Editing a minibinder against a Sulfolobales toxin

The starting design was an 84-residue minibinder that rested a short strand and two helices against a toxin from Sulfolobales. Nothing was measured at the bench: all structures and binding outcomes here are a model's predictions.

The target, possibly one domain of the toxin: MLAFSPHVERHKNDISAYLKKLNCNVDPFSEEILYFLERIRGIPQIPNQRLGETERWRIILHFQCCAKIRYVIARRGDELILVTAHPDPDAEKCVEIT

The starting binder: NLPPGSLETNATPAAVQERMETVYAMKLRRLSAARHSGRVSGARARRIARTEAEIRRRFRAVVDSDSSAKKLAFIVFLLQIPNQ

This is the structural model for those sequences.
């Protein structure tokens, strides 16, 4: 259903290291997460018309372990593509609550 | 900024409800399968059963709520739980 771009495969190690650093036991590509990403619309982005995209949006999941992961999804015809996934740039600013 | 245990979306309340119910069913199905696998100790099976019970309690607390924010927080809670 959700196709992975090669760009996502290259980021998988960065995501894993980030989650390990946070002691976070989350599978960022679990069946449940992938189901959710392909069925809910996030915040719109400008579609890349040169690639044939008709829609593009981002979803940011911020987990209780403080991990914050940014997913970008695009539609090309009848196909949904996970264009990229990586730790959010502000992820390291999770503040301990006392 | 997005607080922990939340997600950023423009989904309608109806879409949030439908997706919450689907992810809930998926998570419970996966945990039940894990609990009944032939390679799980009794202690691990009891831990999984407690997780299933907690999921059901939280679902009952939010399923009839008018708050999409609470439902989205529950979805994030579900998405972060390991399947084993």
């Amino acid at each position: 259903m959700l196709a992975f771009s090669p760009h996502v495969e290259r980021h998988k190690n960065d995501i894993s290291a980030y989650l390990k650093k946070l002691n976070c036991n989350v599978d960022p590509f679990s069946e449940e997460i992938l189901y959710f990403l392909e069925r809910i619309r996030g915040i719109p982005q400008i579609p890349n018309q040169r690639l044939g995209e008709t829609e593009r949006w981002r979803i940011i999941l911020h987990f209780q372990c403080c991990a914050k992961i940014r997913y970008v999804i695009a539609r090309r015809g009848d196909e949904l593509i996970l264009v990229t996934a990586h730790p959010d740039p502000d992820a390291e600013k999770c503040v301990e609550i006392t | 900024n997005l607080p922990p245990g939340s997600l950023e979306t423009n989904a309608t309340p109806a879409a949030v409800q439908e997706r919450m119910e689907t992810v809930y069913a998926m998570k419970l199905r996966r945990l039940s399968a894990a609990r009944h696998s032939g390679r799980v100790s009794g202690a691990r099976a009891r831990r999984i059963a407690r997780t299933e019970a907690e999921i059901r309690r939280r679902f009952r607390a939010v399923v009839d709520s008018d708050s999409s924010a609470k439902k989205l927080a529950f979805i994030v809670f579900l998405l972060q739980i390991p399947n084993q």

The binder's strand, G5 to E8, paired with the target's backbone at I60 and H62. Its first helix lay along the target helix bearing E31, E32, Y35 and F36, while its third reached the target's I33, F36 and F63. Each step edited the template, meaning the best design so far, and was compared with it.

The first step was E54R, at a position in the binder's second helix with no lasting target contact. Predicted binding was essentially unchanged, and the template stayed. Arginine found no partner either, probably because the site lay away from the interface.

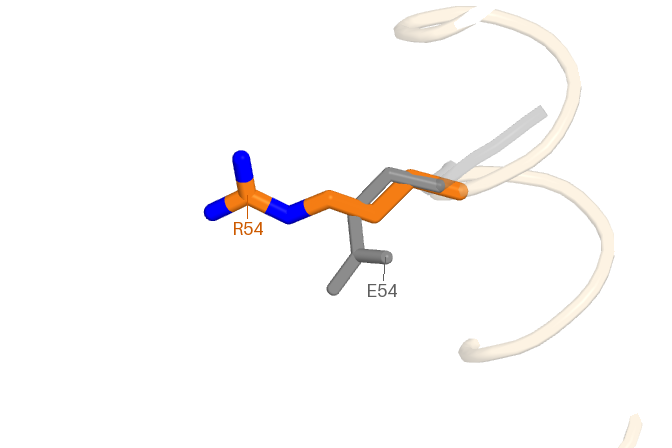
E54R, with the old side chain in gray and the new in orange; target residues, blue in other close-ups, are too distant to appear. These views use one predicted model apiece and draw its polar contacts as dashes; only those that persist from model to model count as bonds in the text.

Next came L7V and A15E. On the strand, L7 had touched the target's F36 and L61, while A15 in the first helix had no steady partner. Predicted binding was much stronger, and this became the template. V7 kept the same hydrophobic neighbors, and E15 formed a salt bridge with target R41. That arginine also gained packing from binder N10 and a backbone hydrogen bond with binder A11. Securing R41 may have helped, as may valine's preference for strands, but the edits were not tested separately.

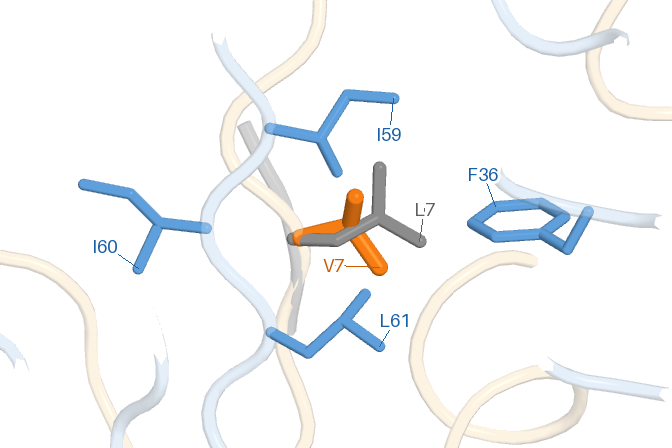
L7V beside target F36, I59, I60 and L61.

N10R and L79R followed. N10, in the loop after the strand, had bonded to the backbone of target R41 and touched I43. L79, in the third helix, had nestled against target E32, I33 and F36. The modelled interface deteriorated sharply, and the pair was dropped. The binder could no longer be placed reliably. A charge in leucine's largely hydrophobic site is a plausible cause, though N10R may have contributed.

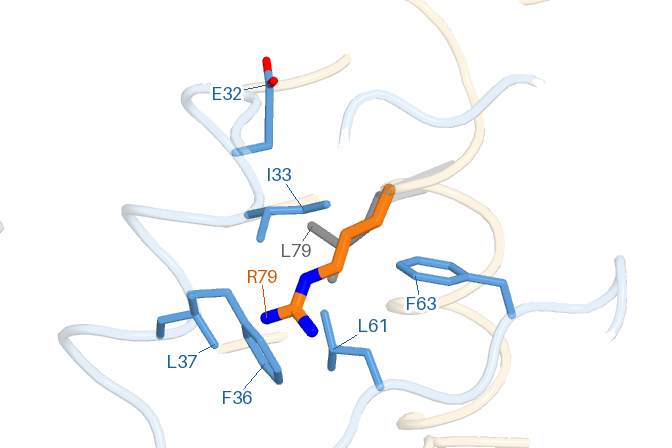
L79R laid onto the earlier pose, among target E32, I33, F36 and L61.

Another step combined P4N and T9D, on either side of the strand. P4 had leaned on target H62 and C94, and T9 had hydrogen-bonded to the backbone of target R41. The pair was predicted to destabilize the complex greatly and was discarded. N4 bonded to the backbone of target V95, but D9 only grazed the target, and binder N10 and A11 lost contacts with target R41 and I40. Aspartate lacks threonine's hydrogen-donating hydroxyl, which may have helped loosen this loop.

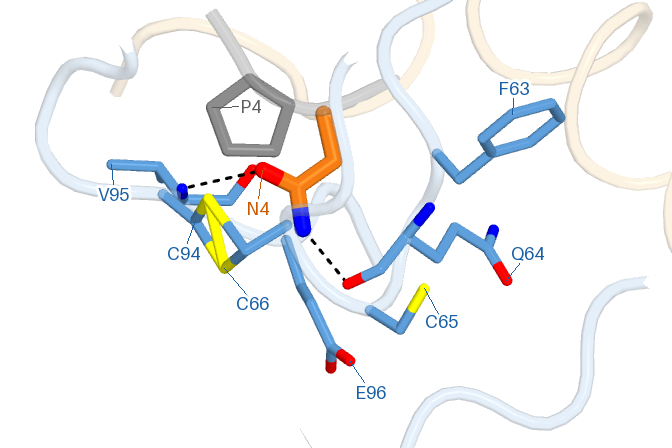
P4N near target C66, C94 and V95.

S6R was then paired with N10R. S6 and N10 had made backbone hydrogen bonds to target H62 and R41, respectively. Predicted binding was weaker, so the template stood. Both bonds survived and R10 reached target P44, but binder A11 lost its backbone bond to R41. Extra positive charge near that target arginine may have been unfavorable.

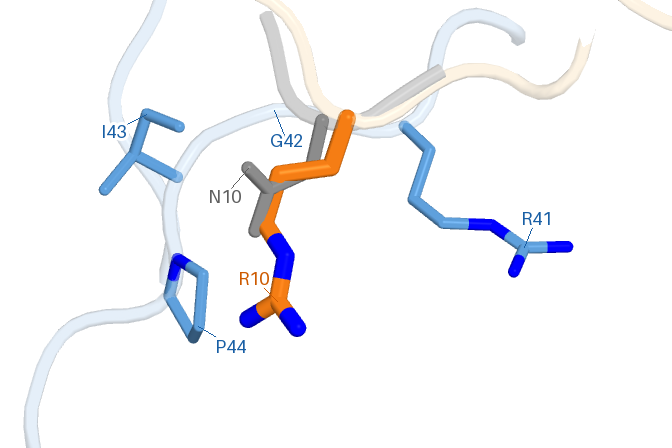
N10R alongside target R41, G42, I43 and P44.

The next edits were A11Q and N83H. A11 had touched target I40 and bonded to the R41 backbone, while N83, near the binder's end, had hydrogen-bonded to target E32. With predicted binding far weaker, neither was kept. Q11 still reached I40 and R41, but H83 scarcely met E32, and binder E8, N10 and R19 lost some packing. Loop crowding, the missing hydrogen bond, or both could be responsible.

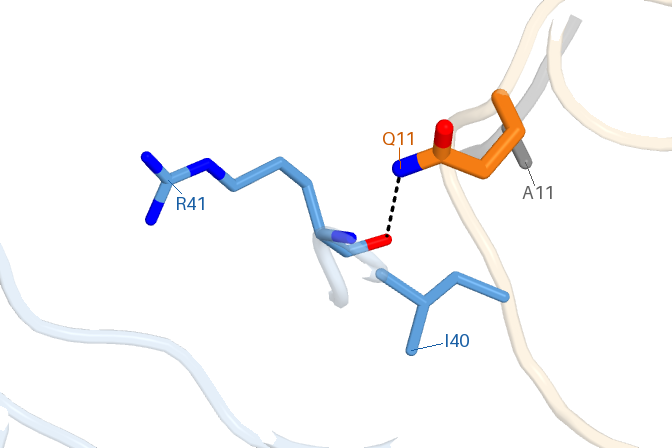
A11Q next to target I40 and R41.

P3E and E8D came together. The P3 backbone had bonded to target H62. E8 had lain against target I43 and I60, paired with the I60 backbone and formed a salt bridge with target R58. The modelled interface deteriorated severely, leaving the template in place. No dependable binding arrangement emerged. Aspartate keeps the charge but is a carbon shorter, so it may lack the necessary reach, although P3E cannot be excluded as a cause.

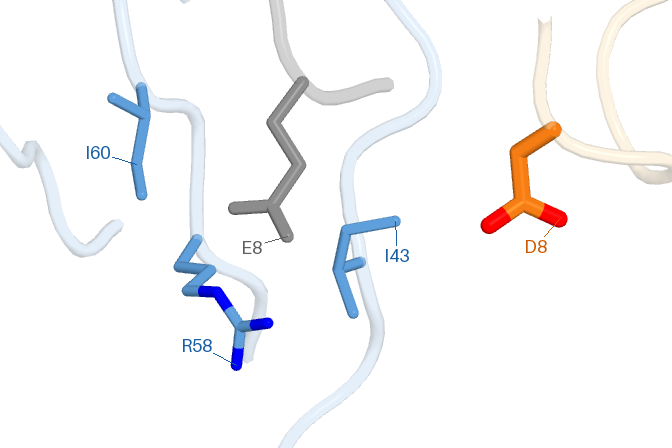
E8D laid onto the earlier pose, with target I43, R58 and I60.

L2I altered a residue that had touched target I60 and bonded through its backbone to target H62. Predicted binding held about level, and leucine stayed. I2 added packing against H62, while binder V23 lost touch with target Y35. The position appeared to accept either hydrophobic shape.

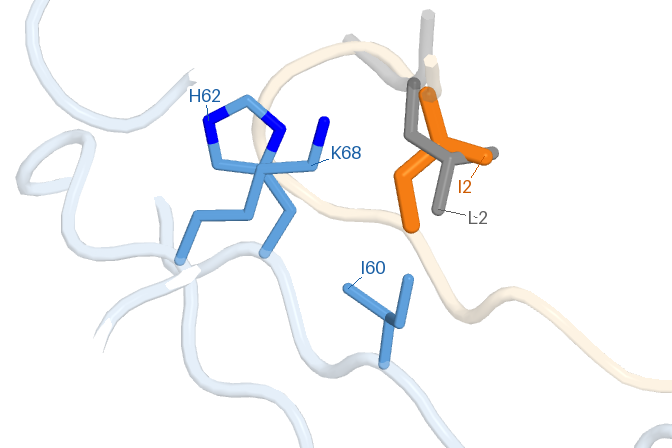
L2I near target I60, H62 and K68.

Q80E changed a third-helix glutamine that had contacted target V26, F63 and Q64 and bonded to the Q64 backbone. The edit was predicted to stabilize the complex and joined the template. E80 retained those contacts and added packing and a hydrogen bond to the backbone at target C65. A carboxylate accepts hydrogen bonds through both oxygens, which probably suited the backbone NH groups of this target loop.

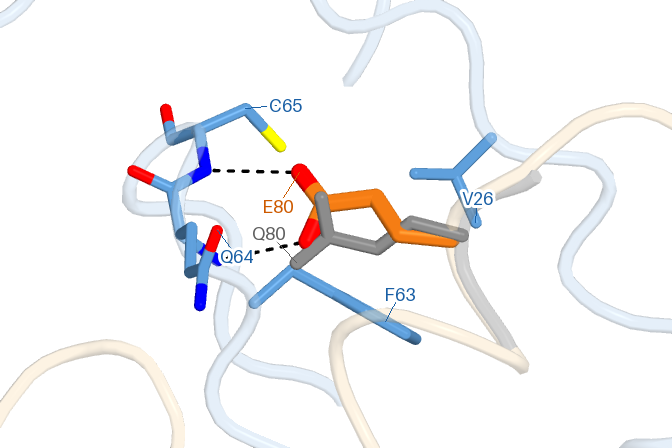
Q80E among target V26, F63, Q64 and C65.

In the first helix, R19I was combined with M26R. R19 had rested on target F36, R39 and I40 and bonded to the R39 backbone, and M26 had touched target E32 and Y35. The modelled interface improved, and both edits were carried forward. I19 kept the packing without the hydrogen bond, while binder R26 contacted only Y35. The contacts alone do not explain the gain. Perhaps isoleucine suited the hydrophobic patch beside the positive R39, or arginine suited the acidic surroundings of E32.

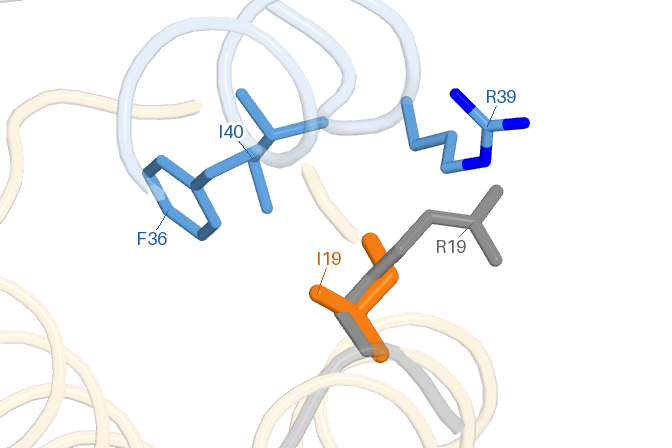
R19I against target F36, R39 and I40.

G5Q added a side chain where glycine had paired with the backbone of target H62. There was little change in predicted binding, and glycine remained. Q5 touched target F63 and hydrogen-bonded to Q64, but binder positions 2 through 5 lost their hold on H62. The new contacts seem to have roughly paid for the old.

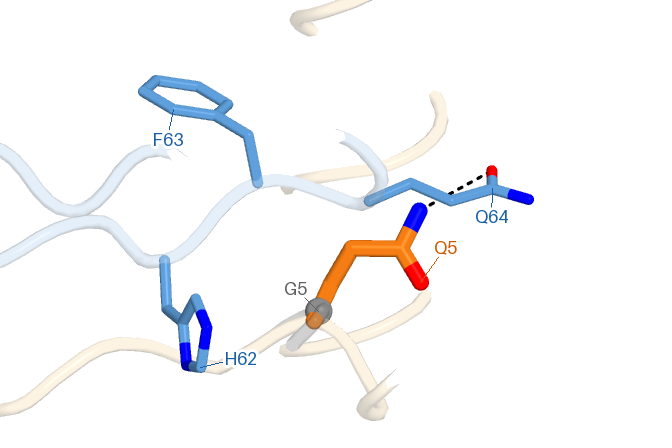
G5Q with target H62, F63 and Q64.

G5E replaced the same glycine opposite target H62. Predicted binding weakened, and the edit was set aside. E5 hardly reached H62, and binder L2 and P3 again lost their bonds to it. Unlike glutamine, glutamate apparently gained nothing in exchange.

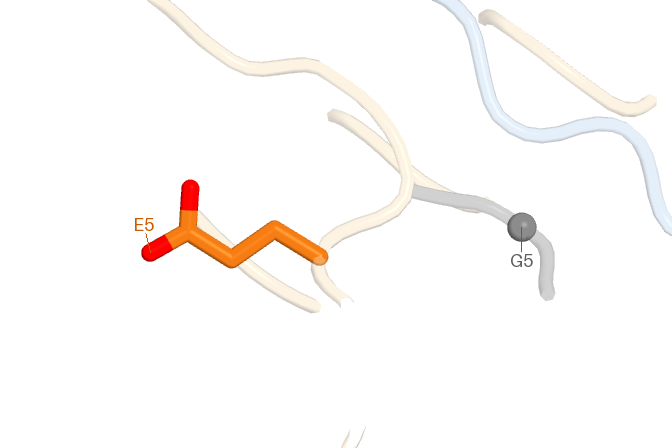
G5E, with the old binder laid onto the new pose and no target residue near enough to draw.

E8F and L79Y put aromatic rings where E8 had engaged target I43, R58 and I60 and where L79 had met target E32, I33 and F36. They were predicted to destabilize the complex severely and were not adopted. The binder's placement was too uncertain to read contacts from. Phenylalanine cannot form the salt bridge, and tyrosine may be too bulky for leucine's site, so either could have mattered.

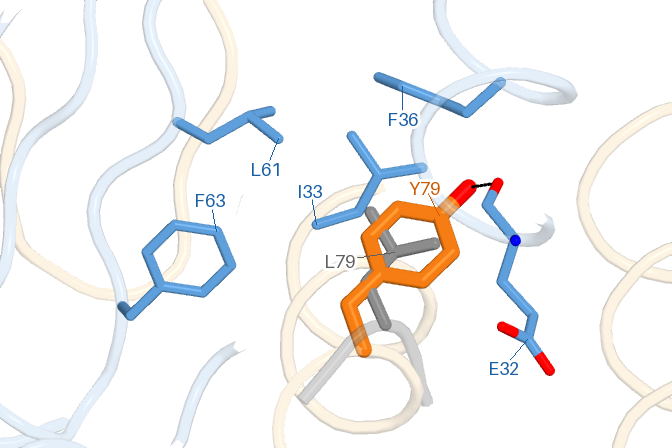
L79Y with target E32, I33, F36, L61 and F63.

E8V and A11M followed, changing the glutamate that bridged to target R58 and the alanine beside target I40 and R41. Predicted binding was much weaker, and the template was retained. V8 touched only target I43, having lost both the salt bridge and the pairing with I60. M11 contacted I40 and R41 without the backbone bond, and binder N10 lost packing. Both strand and loop seem to have been unsettled.

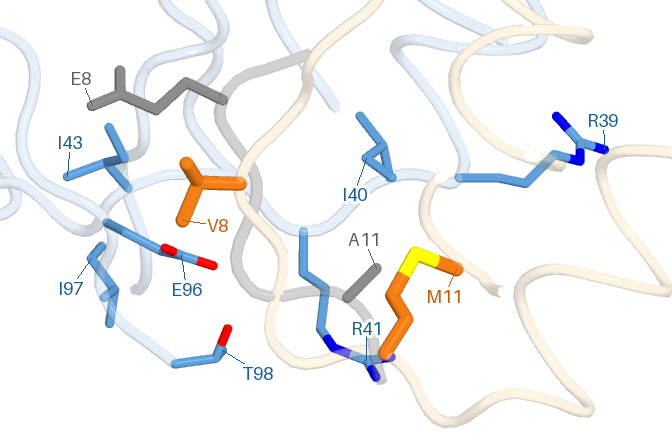
E8V and A11M, with target residues including I40, R41 and I43.

P4Y and G5Y replaced neighbors that had held target H62 through packing and backbone pairing, respectively. The modelled interface deteriorated, so both were left out. Y4 reached target H62, C66 and C94, and Y5 bonded to target Q64, but the backbone bonds from binder positions 2, 3 and 5 to H62 vanished. Binder E8 also slipped off target I43. Here the added contacts apparently fell short of covering the losses.

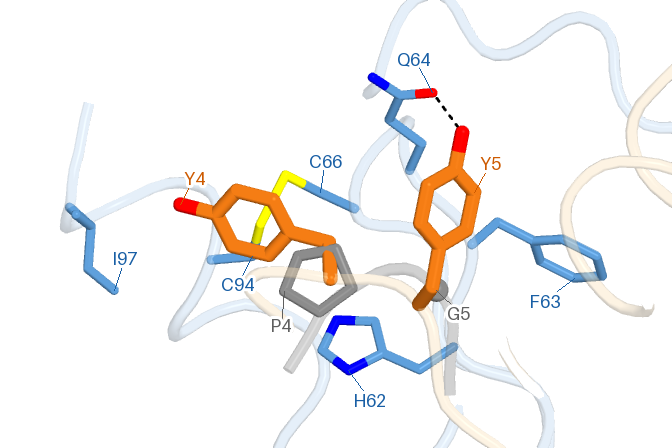
P4Y and G5Y near target H62, Q64, C66 and C94.

L2I returned alongside T22V. In this template, L2 had made a backbone bond to target H62, and T22 in the first helix had leaned on target Y35. Predicted binding stayed about the same, and the template was unchanged. I2 added packing with target I60 and H62, and V22 still met Y35, suggesting that threonine's hydroxyl was dispensable.

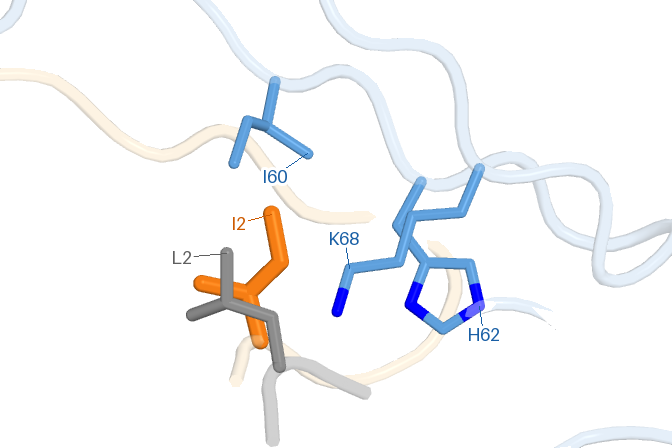
L2I beside target I60, H62 and K68.

A11Y was tried with K27H. A11 had fitted against target I40 and R41, and K27 in the first helix had touched target E32. The pair was predicted to destabilize the complex and was dropped. H27 still met E32, and binder R26 gained a salt bridge to it, but binder N83 lost its bond there. Y11 only brushed the target, and binder N10 lost packing. As in the other variants that enlarged A11, the loop may have lacked room, though each carried a second edit.

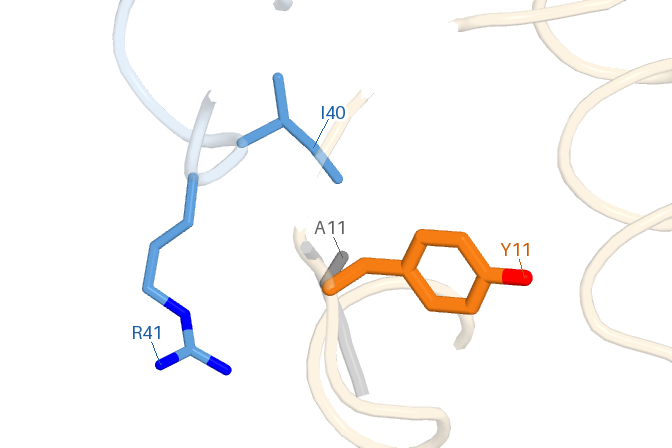
A11Y by target I40 and R41.

L79K changed only the leucine lying against target E32, I33 and F36. Predicted binding was far weaker, and leucine was kept. As in the arginine and tyrosine variants, the binder had no reliable placement. This edit isolated position 79, and it suggests that the site needs a compact hydrophobic side chain despite the nearby acid.

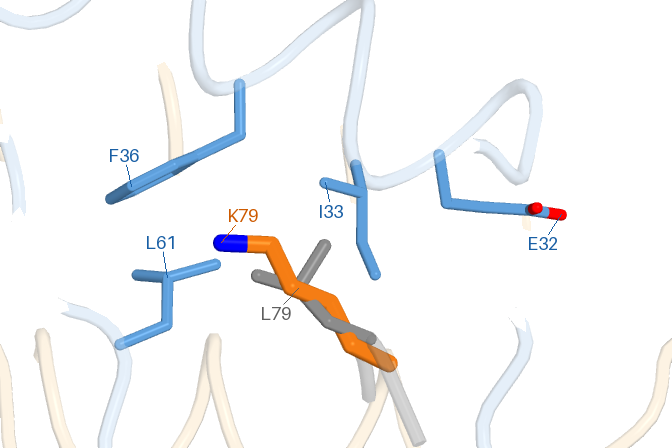
L79K with target E32, I33, F36 and L61.

The best design overall carried L7V, A15E, R19I, M26R and Q80E. Its interface was confidently modelled, and its predicted binding was much stronger than that of the start.

Its sequence: NLPPGSVETNATPAEVQEIMETVYARKLRRLSAARHSGRVSGARARRIARTEAEIRRRFRAVVDSDSSAKKLAFIVFLLEIPNQ

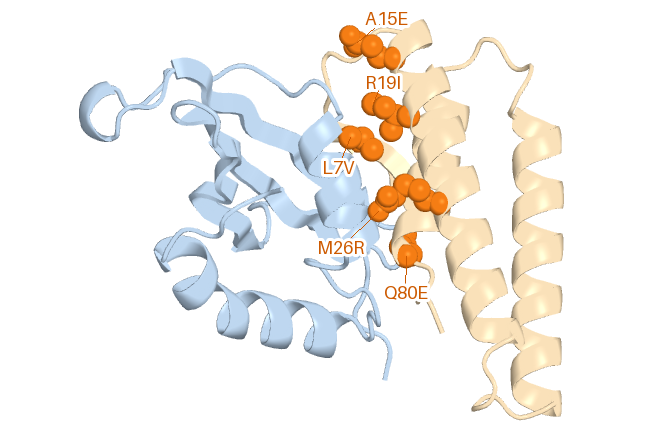
The final complex, with the target in pale blue, the binder in pale orange and side chains that differ from the start as orange spheres.

Against this target, the predictions favor a binder strand paired with target I60 and H62, followed by a loop that hugs target I40 and R41. Glycine at binder position 5 preserved that pairing, with glutamine a tolerable trade. The best design had valine at 7, a glutamate at 8 long enough to reach target R58, threonine, asparagine and a small alanine at 9 to 11, and an acid at 15 facing target R41. Most of these preferences come from paired edits, so their individual weights are uncertain.

On the helices, the predictions favor leucine at binder position 79 against target I33 and F36, glutamate at 80 to accept hydrogen bonds from the target backbone around Q64, and the combination of isoleucine at 19 with arginine at 26. Binder positions 2 and 22 tolerated conservative swaps, and distant 54 tolerated a charge reversal. The predictions argue most directly against a positive charge at 79 or glutamate at 5 and, more tentatively, against replacing E8, putting an acid at 9 or adding bulk at 11.